User: The target is a Streptomyces SMI1/KNR4 family protein, or possibly one domain of it: MASSQLPPGWTLEEIRRVSGDREARPLHTARVVTGWPVQSGRLRPEIVLGFHDLCLVKAVNDEDWYMGSLNDDGSVTCWSVYGNFYDALRGL

The starting binder is a nanobody, numbered sequentially along its chain: DVQLVESGGGSVQAGGSLRLSCAASGKISSNSPMGWFRQAPGKEREGVAAGVAGVDKTYYADSVKGRFTVSLDNAENTVYLQMNSLKPEDTALYYCAAVVPVRLPSGRGEPIEYWGQGTQVTVSS

Co-folded model of the target and the binder:
Amino acid sequence: MASSQLPPGWTLEEIRRVSGDREARPLHTARVVTGWPVQSGRLRPEIVLGFHDLCLVKAVNDEDWYMGSLNDDGSVTCWSVYGNFYDALRGL
Amino acid sequence: DVQLVESGGGSVQAGGSLRLSCAASGKISSNSPMGWFRQAPGKEREGVAAGVAGVDKTYYADSVKGRFTVSLDNAENTVYLQMNSLKPEDTALYYCAAVVPVRLPSGRGEPIEYWGQGTQVTVSS
């Protein structure tokens, strides 16, 4: 499984431009990612993109994009859900 | 600022049903989750059910699956919890909660959790 990848059809330059975060970057997927409420389950991340202290996550076998907080311990706690990547980038 | 107001709690015999409602006084994006937590005496607060209207997703604790149904009315900023086949162990103070992203003056968003005051559900055997 790739550990640092971009959504198909997107370049890092485009992601940075649309999000407005010039330091946006892909992150390794080897991290704990949970949904709100936390005890309801864990996500299996396929793509993790970092935007300072925010993340966008694409999970395996899930069409939606999750927005969450990048915690100090490297885990991600997700609390918003978007139906496509462009809408998720605009939500940052 | 968002205020959450729960209603619909009360007492019921085991096997009965109750429907909780939670109305939000401010705008909540359809991408923001709204849901229910509960806390029984001497126990930690636990998540019960939640939903995200804009993507039509719902989440349930294992202990309530098949018995409870969460639904969201995005137009009314309201979340409901239909509780069927109630058991004495469902007795708790039930809280409505929502997570709303708020943009700071710096331009970065941050998640803000809003909580209601709770509504008591008591299930007698």
């Amino acid at each position: 499984m790739a550990s640092s990848q971009l959504p198909p059809g997107w370049t890092l330059e485009e992601i940075r431009r649309v999000s407005g975060d010039r330091e946006a970057r892909p992150l390794h997927t080897a991290r704990v990612v949970t949904g709100w409420p936390v005890q309801s389950g864990r996500l299996r991340p396929e793509i993790v993109l970092g935007f300072h202290d925010l993340c966008l996550v694409k999970a395996v076998n899930d069409e939606d994009w999750y927005m969450g907080s990048l915690n100090d311990d490297g885990s991600v706690t997700c609390w918003s859900v978007y139906g496509n990547f462009y809408d998720a980038l605009r939500g940052l | 600022d968002v205020q959450l107001v729960e209603s619909g709690g009360g007492s019921v015999q085991a096997g009965g049903s109750l429907r909780l409602s939670c109305a939000a006084s401010g705008k909540i994006s359809s991408n923001s989750p709204m849901g229910w937590f509960r806390q029984a005496p001497g126990k930690e607060r636990e998540g019960v059910a939640a939903g995200v209207a804009g993507v039509d997703k719902t989440y349930y604790a294992d202990s309530v699956k098949g018995r409870f149904t969460v639904s969201l009315d995005n137009a009314e900023n309201t979340v409901y919890l239909q509780m069927n086949s109630l058991k004495p162990e469902d007795t708790a103070l039930y809280y409505c909660a929502a997570v709303v992203p708020v943009r700071l003056p710096s331009g970065r968003g941050e998640p803000i959790e809003y909580w209601g005051q709770g509504t008591q559900v008591t299930v007698s055997s």

Reply: All structures and binding outcomes here are computed predictions, not measurements.

User: Is the variant with R to K at position 103 predicted to bind worse?

Reply: No, about equally. In the binder's CDR3, both arginine and lysine hydrogen-bond to the backbone of the target's L92, so either long, basic side chain seems to serve. The starting design remains the current lead.

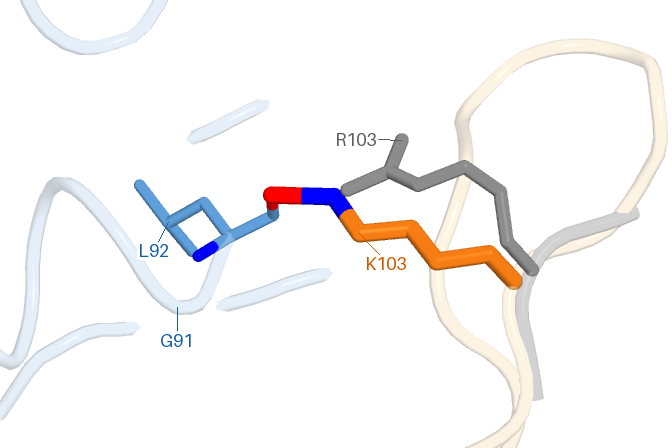
R to K at position 103 near the target's G91 and L92, with the old side chain gray, the new one orange and target residues blue. In every panel, a dashed line is a polar contact in that particular model; some don't hold up in repeat predictions, and the text doesn't count them.

User: What does A to L at position 97 do to predicted binding?

Reply: It weakens it, so alanine stays. Both residues rest against the target's W36 from CDR3, but with leucine the binder's E113 loses its hydrogen bond to that tryptophan. The extra bulk may crowd the site.

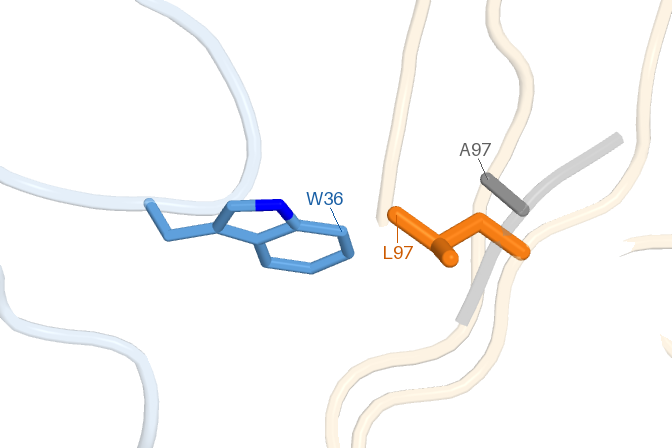
A to L at position 97, with the target's W36.

User: Is modelled binding preserved, improved or reduced following G to S at position 109?

Reply: Preserved. This CDR3 glycine only grazes the target's L54, while serine hydrogen-bonds to the backbone of its G91. The added bond brings no clear gain, and serine is not adopted.

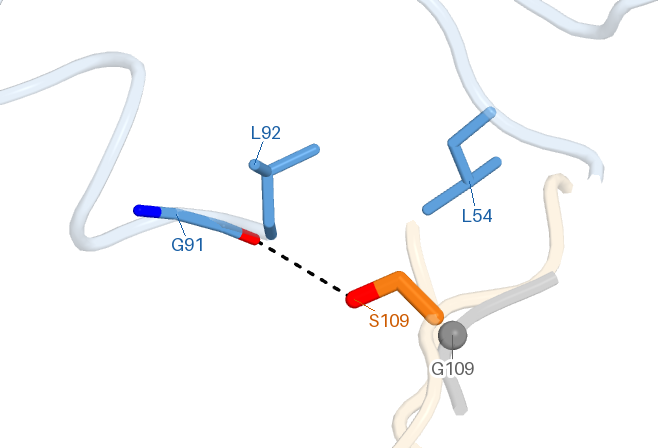
G to S at position 109, with the target's L54, G91 and L92.

User: In short, what is the expected effect of M to F at position 34 with P to N at position 111?

Reply: Greatly diminished binding, and the pair is dropped. Beforehand, M34 in CDR1 brushes the target's W36, and P111 in CDR3 lies against its W79. The variant has no reliably placed complex, so its contacts cannot explain the loss or single out either substitution.

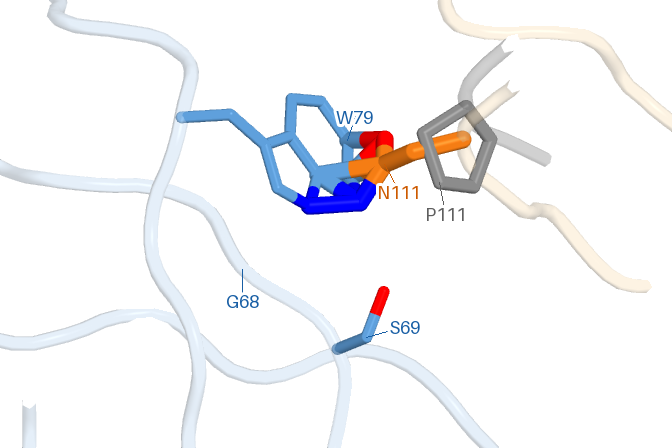
P to N at position 111, with the target's G68, S69 and W79.

User: Rate K to Y at position 57 together with P to W at position 111.

Reply: Harmful to predicted binding, so neither is kept. K57 in CDR2 forms salt bridges with the target's D62 and D64, whereas tyrosine leans on its Y66 and V81. Tryptophan covers the target's T77 as well as W79, and the binder shifts. Lost charge pairing or added bulk could be responsible.

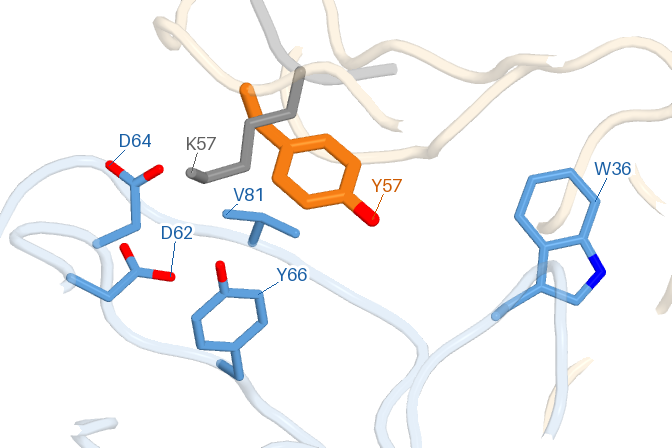
K to Y at position 57, with the target's W36, D62, D64, Y66 and V81.

User: Comment on whether S to G at position 32 favours or disfavours binding.

Reply: It is predicted to do neither. This CDR1 serine has no consistent contact here, and glycine merely skims the target's W79, while the binder's P33 slips off that ring. Serine stays.

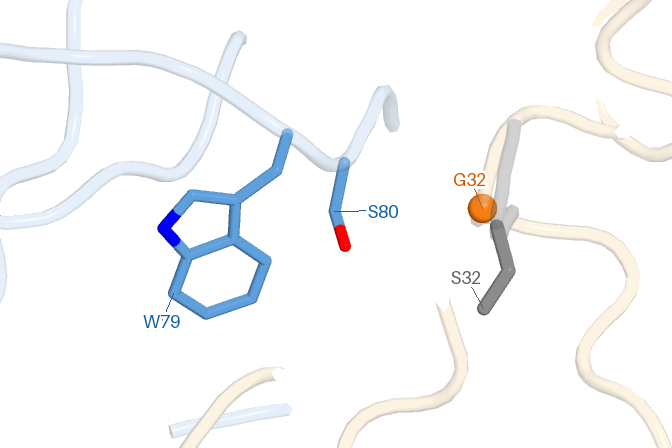
S to G at position 32, with the target's W79 and S80.

User: Is the variant with G to L at position 109 expected to bind worse?

Reply: No, better, and it becomes the current lead. Where glycine hardly reaches the target, leucine nestles against its L54, W79 and L92, probably covering a greasy patch. The binder's R103 also gains a hydrogen bond to the backbone of the target's G91.

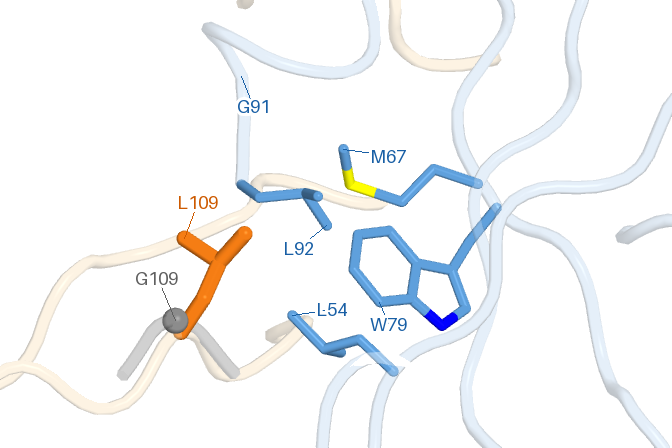
G to L at position 109, with the target's L54, M67, W79, G91 and L92.

User: What does V to L at position 55 do to computed binding?

Reply: Nothing notable, so valine stays. Both pack from CDR2 against the target's D64, V81 and Y82. Leucine also reaches its G83, but the binder's V52 loses touch with the target's V81, perhaps cancelling any benefit.

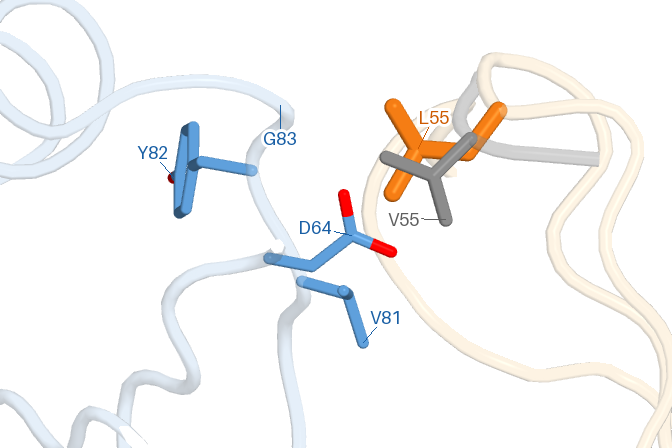
V to L at position 55, with the target's D64, V81, Y82 and G83.

User: Is predicted binding preserved, improved or reduced following L to K at position 109?

Reply: Preserved. Lysine gives up leucine's hydrophobic contacts but hydrogen-bonds to the target's Y82 and G91 backbone. With serine no better than glycine, this suggests that reach matters more here than greasiness alone. The current lead keeps leucine.

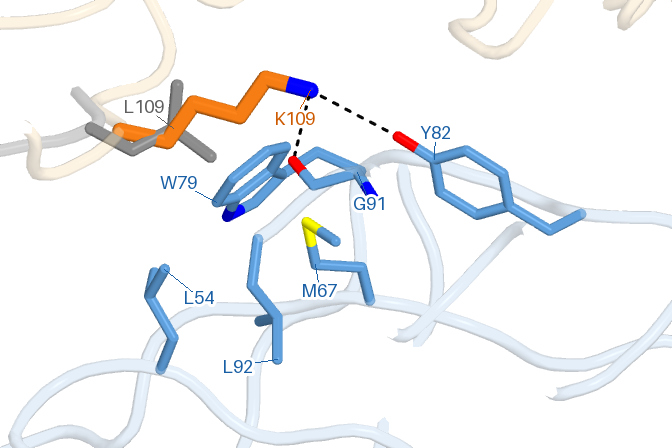
L to K at position 109, with the target's L54, M67, W79, Y82, G91 and L92.

User: Briefly, what is the expected effect of I to T at position 28?

Reply: Enhanced binding, making this the current lead. Neither residue holds a contact with the target, so the effect looks indirect, perhaps through the shape of CDR1. The binder's S32 now hydrogen-bonds to the target's W79 backbone and its P33 meets the target's P37, although some packing is lost elsewhere.

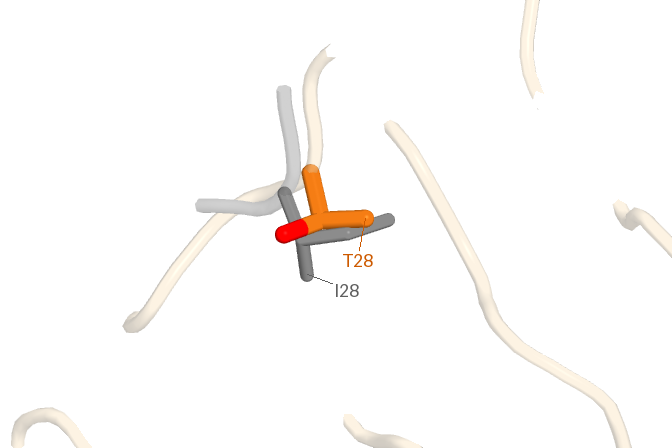
I to T at position 28, with no target residue near enough to show.

User: Rate A to S at position 53 as a modification.

Reply: Most likely neutral for predicted binding. Neither side chain engages the target from this CDR2 position, so the hydroxyl has no evident partner there. Alanine stays.

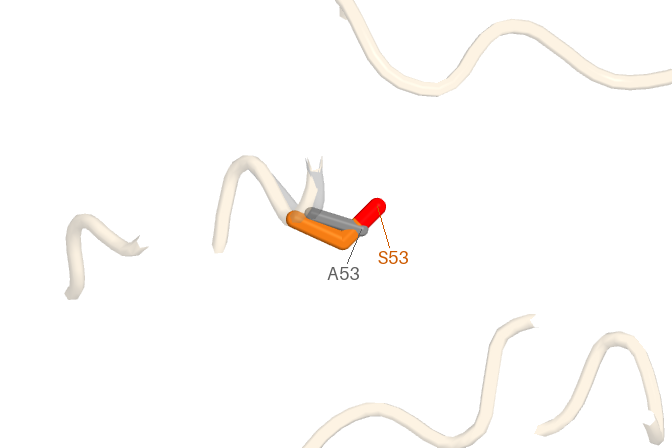
A to S at position 53, with no target residue in range.

User: Comment on whether P to N at position 101 favours or disfavours binding.

Reply: It disfavours modelled binding and is set aside. Asparagine keeps proline's contact with the target's W79 and adds a hydrogen bond to its S80, yet the binder's S32 loses its bond to the W79 backbone. Proline's rigidity may help hold CDR3 in shape.

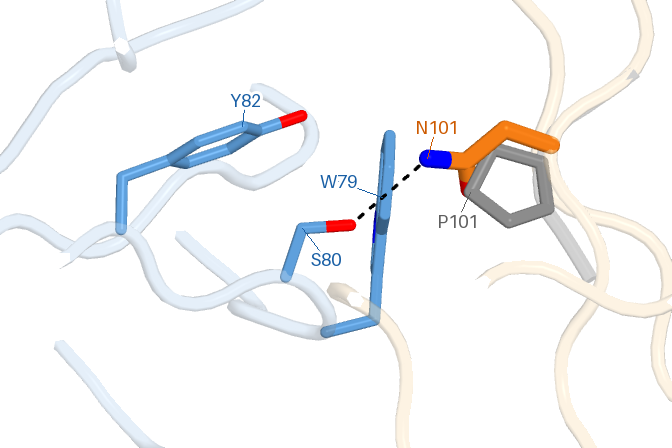
P to N at position 101, with the target's W79, S80 and Y82.

User: Is the variant with Y to K at position 59 and P to L at position 111 predicted to bind worse?

Reply: Yes, far worse, and both are dropped. Y59 in CDR2 touches the target's V38 and hydrogen-bonds to its Y66. Lysine leaves V38, keeps the Y66 bond and forms salt bridges with the target's D62 and D64, while leucine, like proline, sits on its W79. However, the binder's N31 and S32 lose their hydrogen bonds to the target's V81 and W79 backbone. That may outweigh the new charge pairs, though either substitution could be the cause.

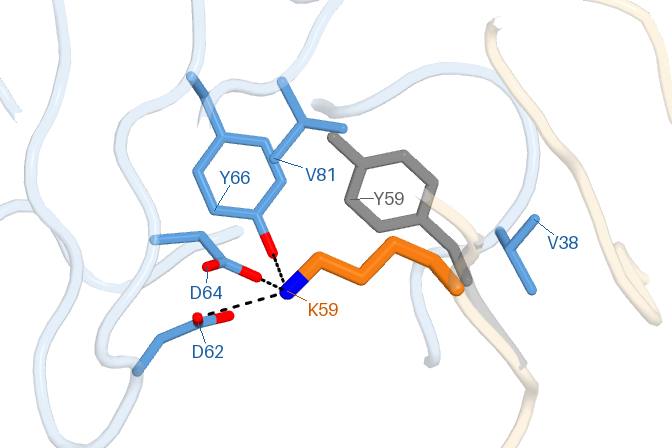
Y to K at position 59, with the old binder overlaid on the new pose, near the target's V38, D62, D64, Y66 and V81.

User: What does E to K at position 110 do to expected binding?

Reply: It holds steady. Neither residue makes a lasting target contact from this CDR3 position, which probably explains why reversing the charge matters little. Glutamate stays.

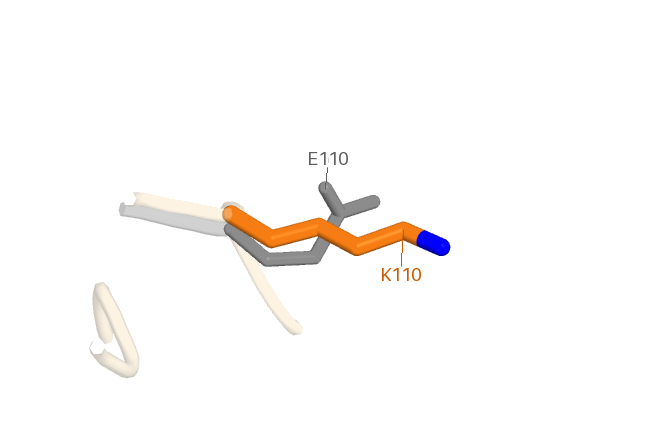
E to K at position 110, with no target residue close enough to draw.

User: Is computed binding preserved, improved or reduced following V to L at position 55 with K to Q at position 57?

Reply: Reduced, so the current lead stands. Leucine keeps valine's contacts with the target's V81 and Y82. Glutamine hydrogen-bonds to its D62, D64 and Y66 but cannot form lysine's salt bridges. Since leucine alone is neutral in an earlier step, the missing charge is the likelier cause.

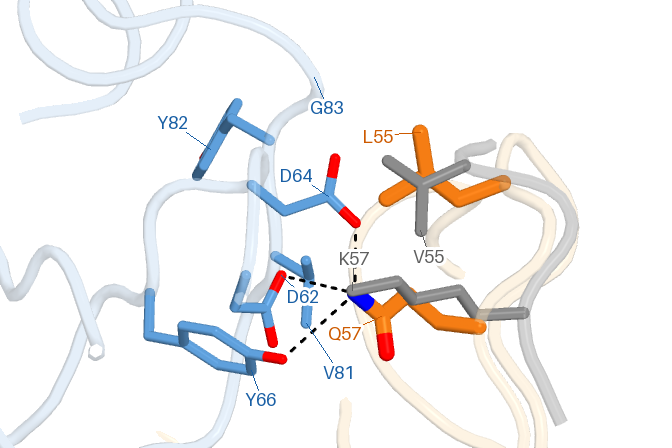
K to Q at position 57 and V to L at position 55, with the target's D62, D64, Y66, V81, Y82 and G83.

User: In short, what is the expected effect of G to A at position 54 with E to D at position 113?

Reply: Enhanced binding, and this becomes the current lead. Position 54 in CDR2 stays clear of the target, and the shorter aspartate in CDR3 gives up glutamate's hydrogen bond and most of its contact with the target's W36. The binder's A50 moves from the target's P37 to W36, and its V55 regains the target's D64. These shifts do not clearly explain the gain, and neither substitution can be credited alone.

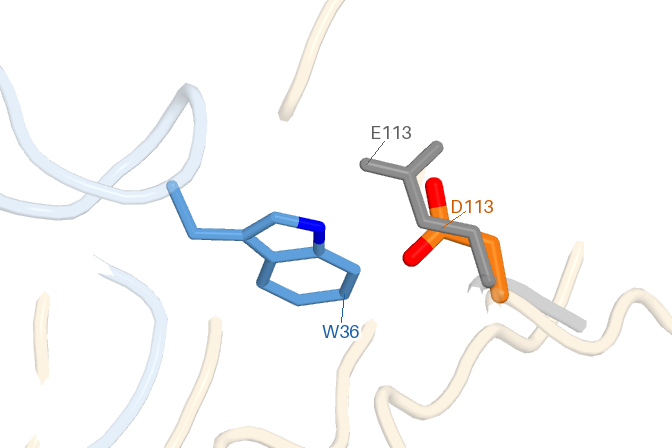
E to D at position 113, with the target's W36.

User: Rate R to G at position 108 together with E to R at position 110.

Reply: Most likely neutral for modelled binding, and neither is carried forward. By now R108 in CDR3 only brushes the target's D53, so there seems little to lose. Glycine makes no stable contact, nor does either residue at 110.

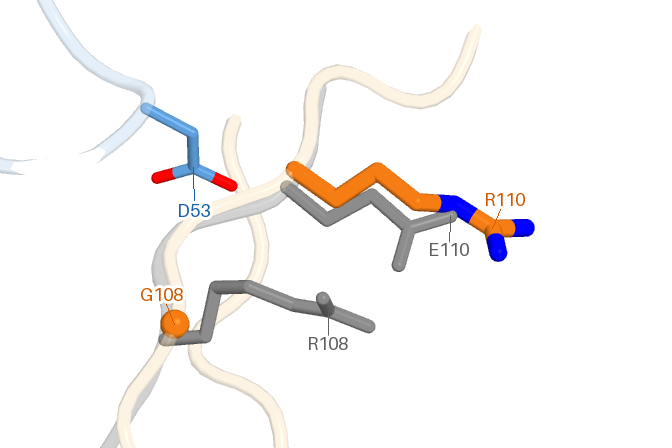
R to G at position 108 and E to R at position 110, with the target's D53.

User: Which design is best overall, and what does this target want from a binder?

Reply: The best carries T28, A54, L109 and D113, and is predicted to bind far better than the start, with a confidently modelled interface: DVQLVESGGGSVQAGGSLRLSCAASGKTSSNSPMGWFRQAPGKEREGVAAGVAAVDKTYYADSVKGRFTVSLDNAENTVYLQMNSLKPEDTALYYCAAVVPVRLPSGRLEPIDYWGQGTQVTVSS

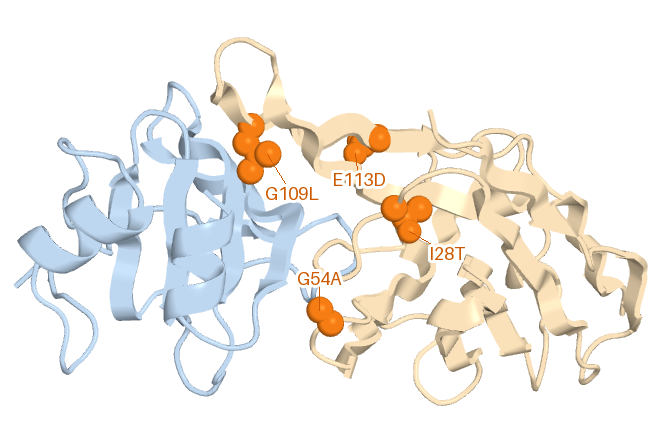
The final complex, with the target pale blue, the binder pale orange and side chains that differ from the start as orange spheres.

The predictions favour compact, nonpolar contacts around the target's exposed tryptophans. The binder's P33, A50, A97 and V99 join framework F37 on the target's W36, while its P101, L109 and P111 cover W79. Position 109 appears to need reach, with leucine and lysine doing about equally well.

They also favour hydrogen bonds from the binder's N31 and S32 to the target's V81 and W79 backbone, and from a basic residue at 103 to the backbone around L92. Valine or leucine at 55 suits the target's V81 and Y82, and a positive charge at 57 suits its D62 and D64. Away from the interface, threonine is preferred to isoleucine at 28.

They argue against leucine's bulk at 97 and asparagine in place of P101. Removing the charge at 57 or replacing P111 also looks risky, although both appear only in paired substitutions.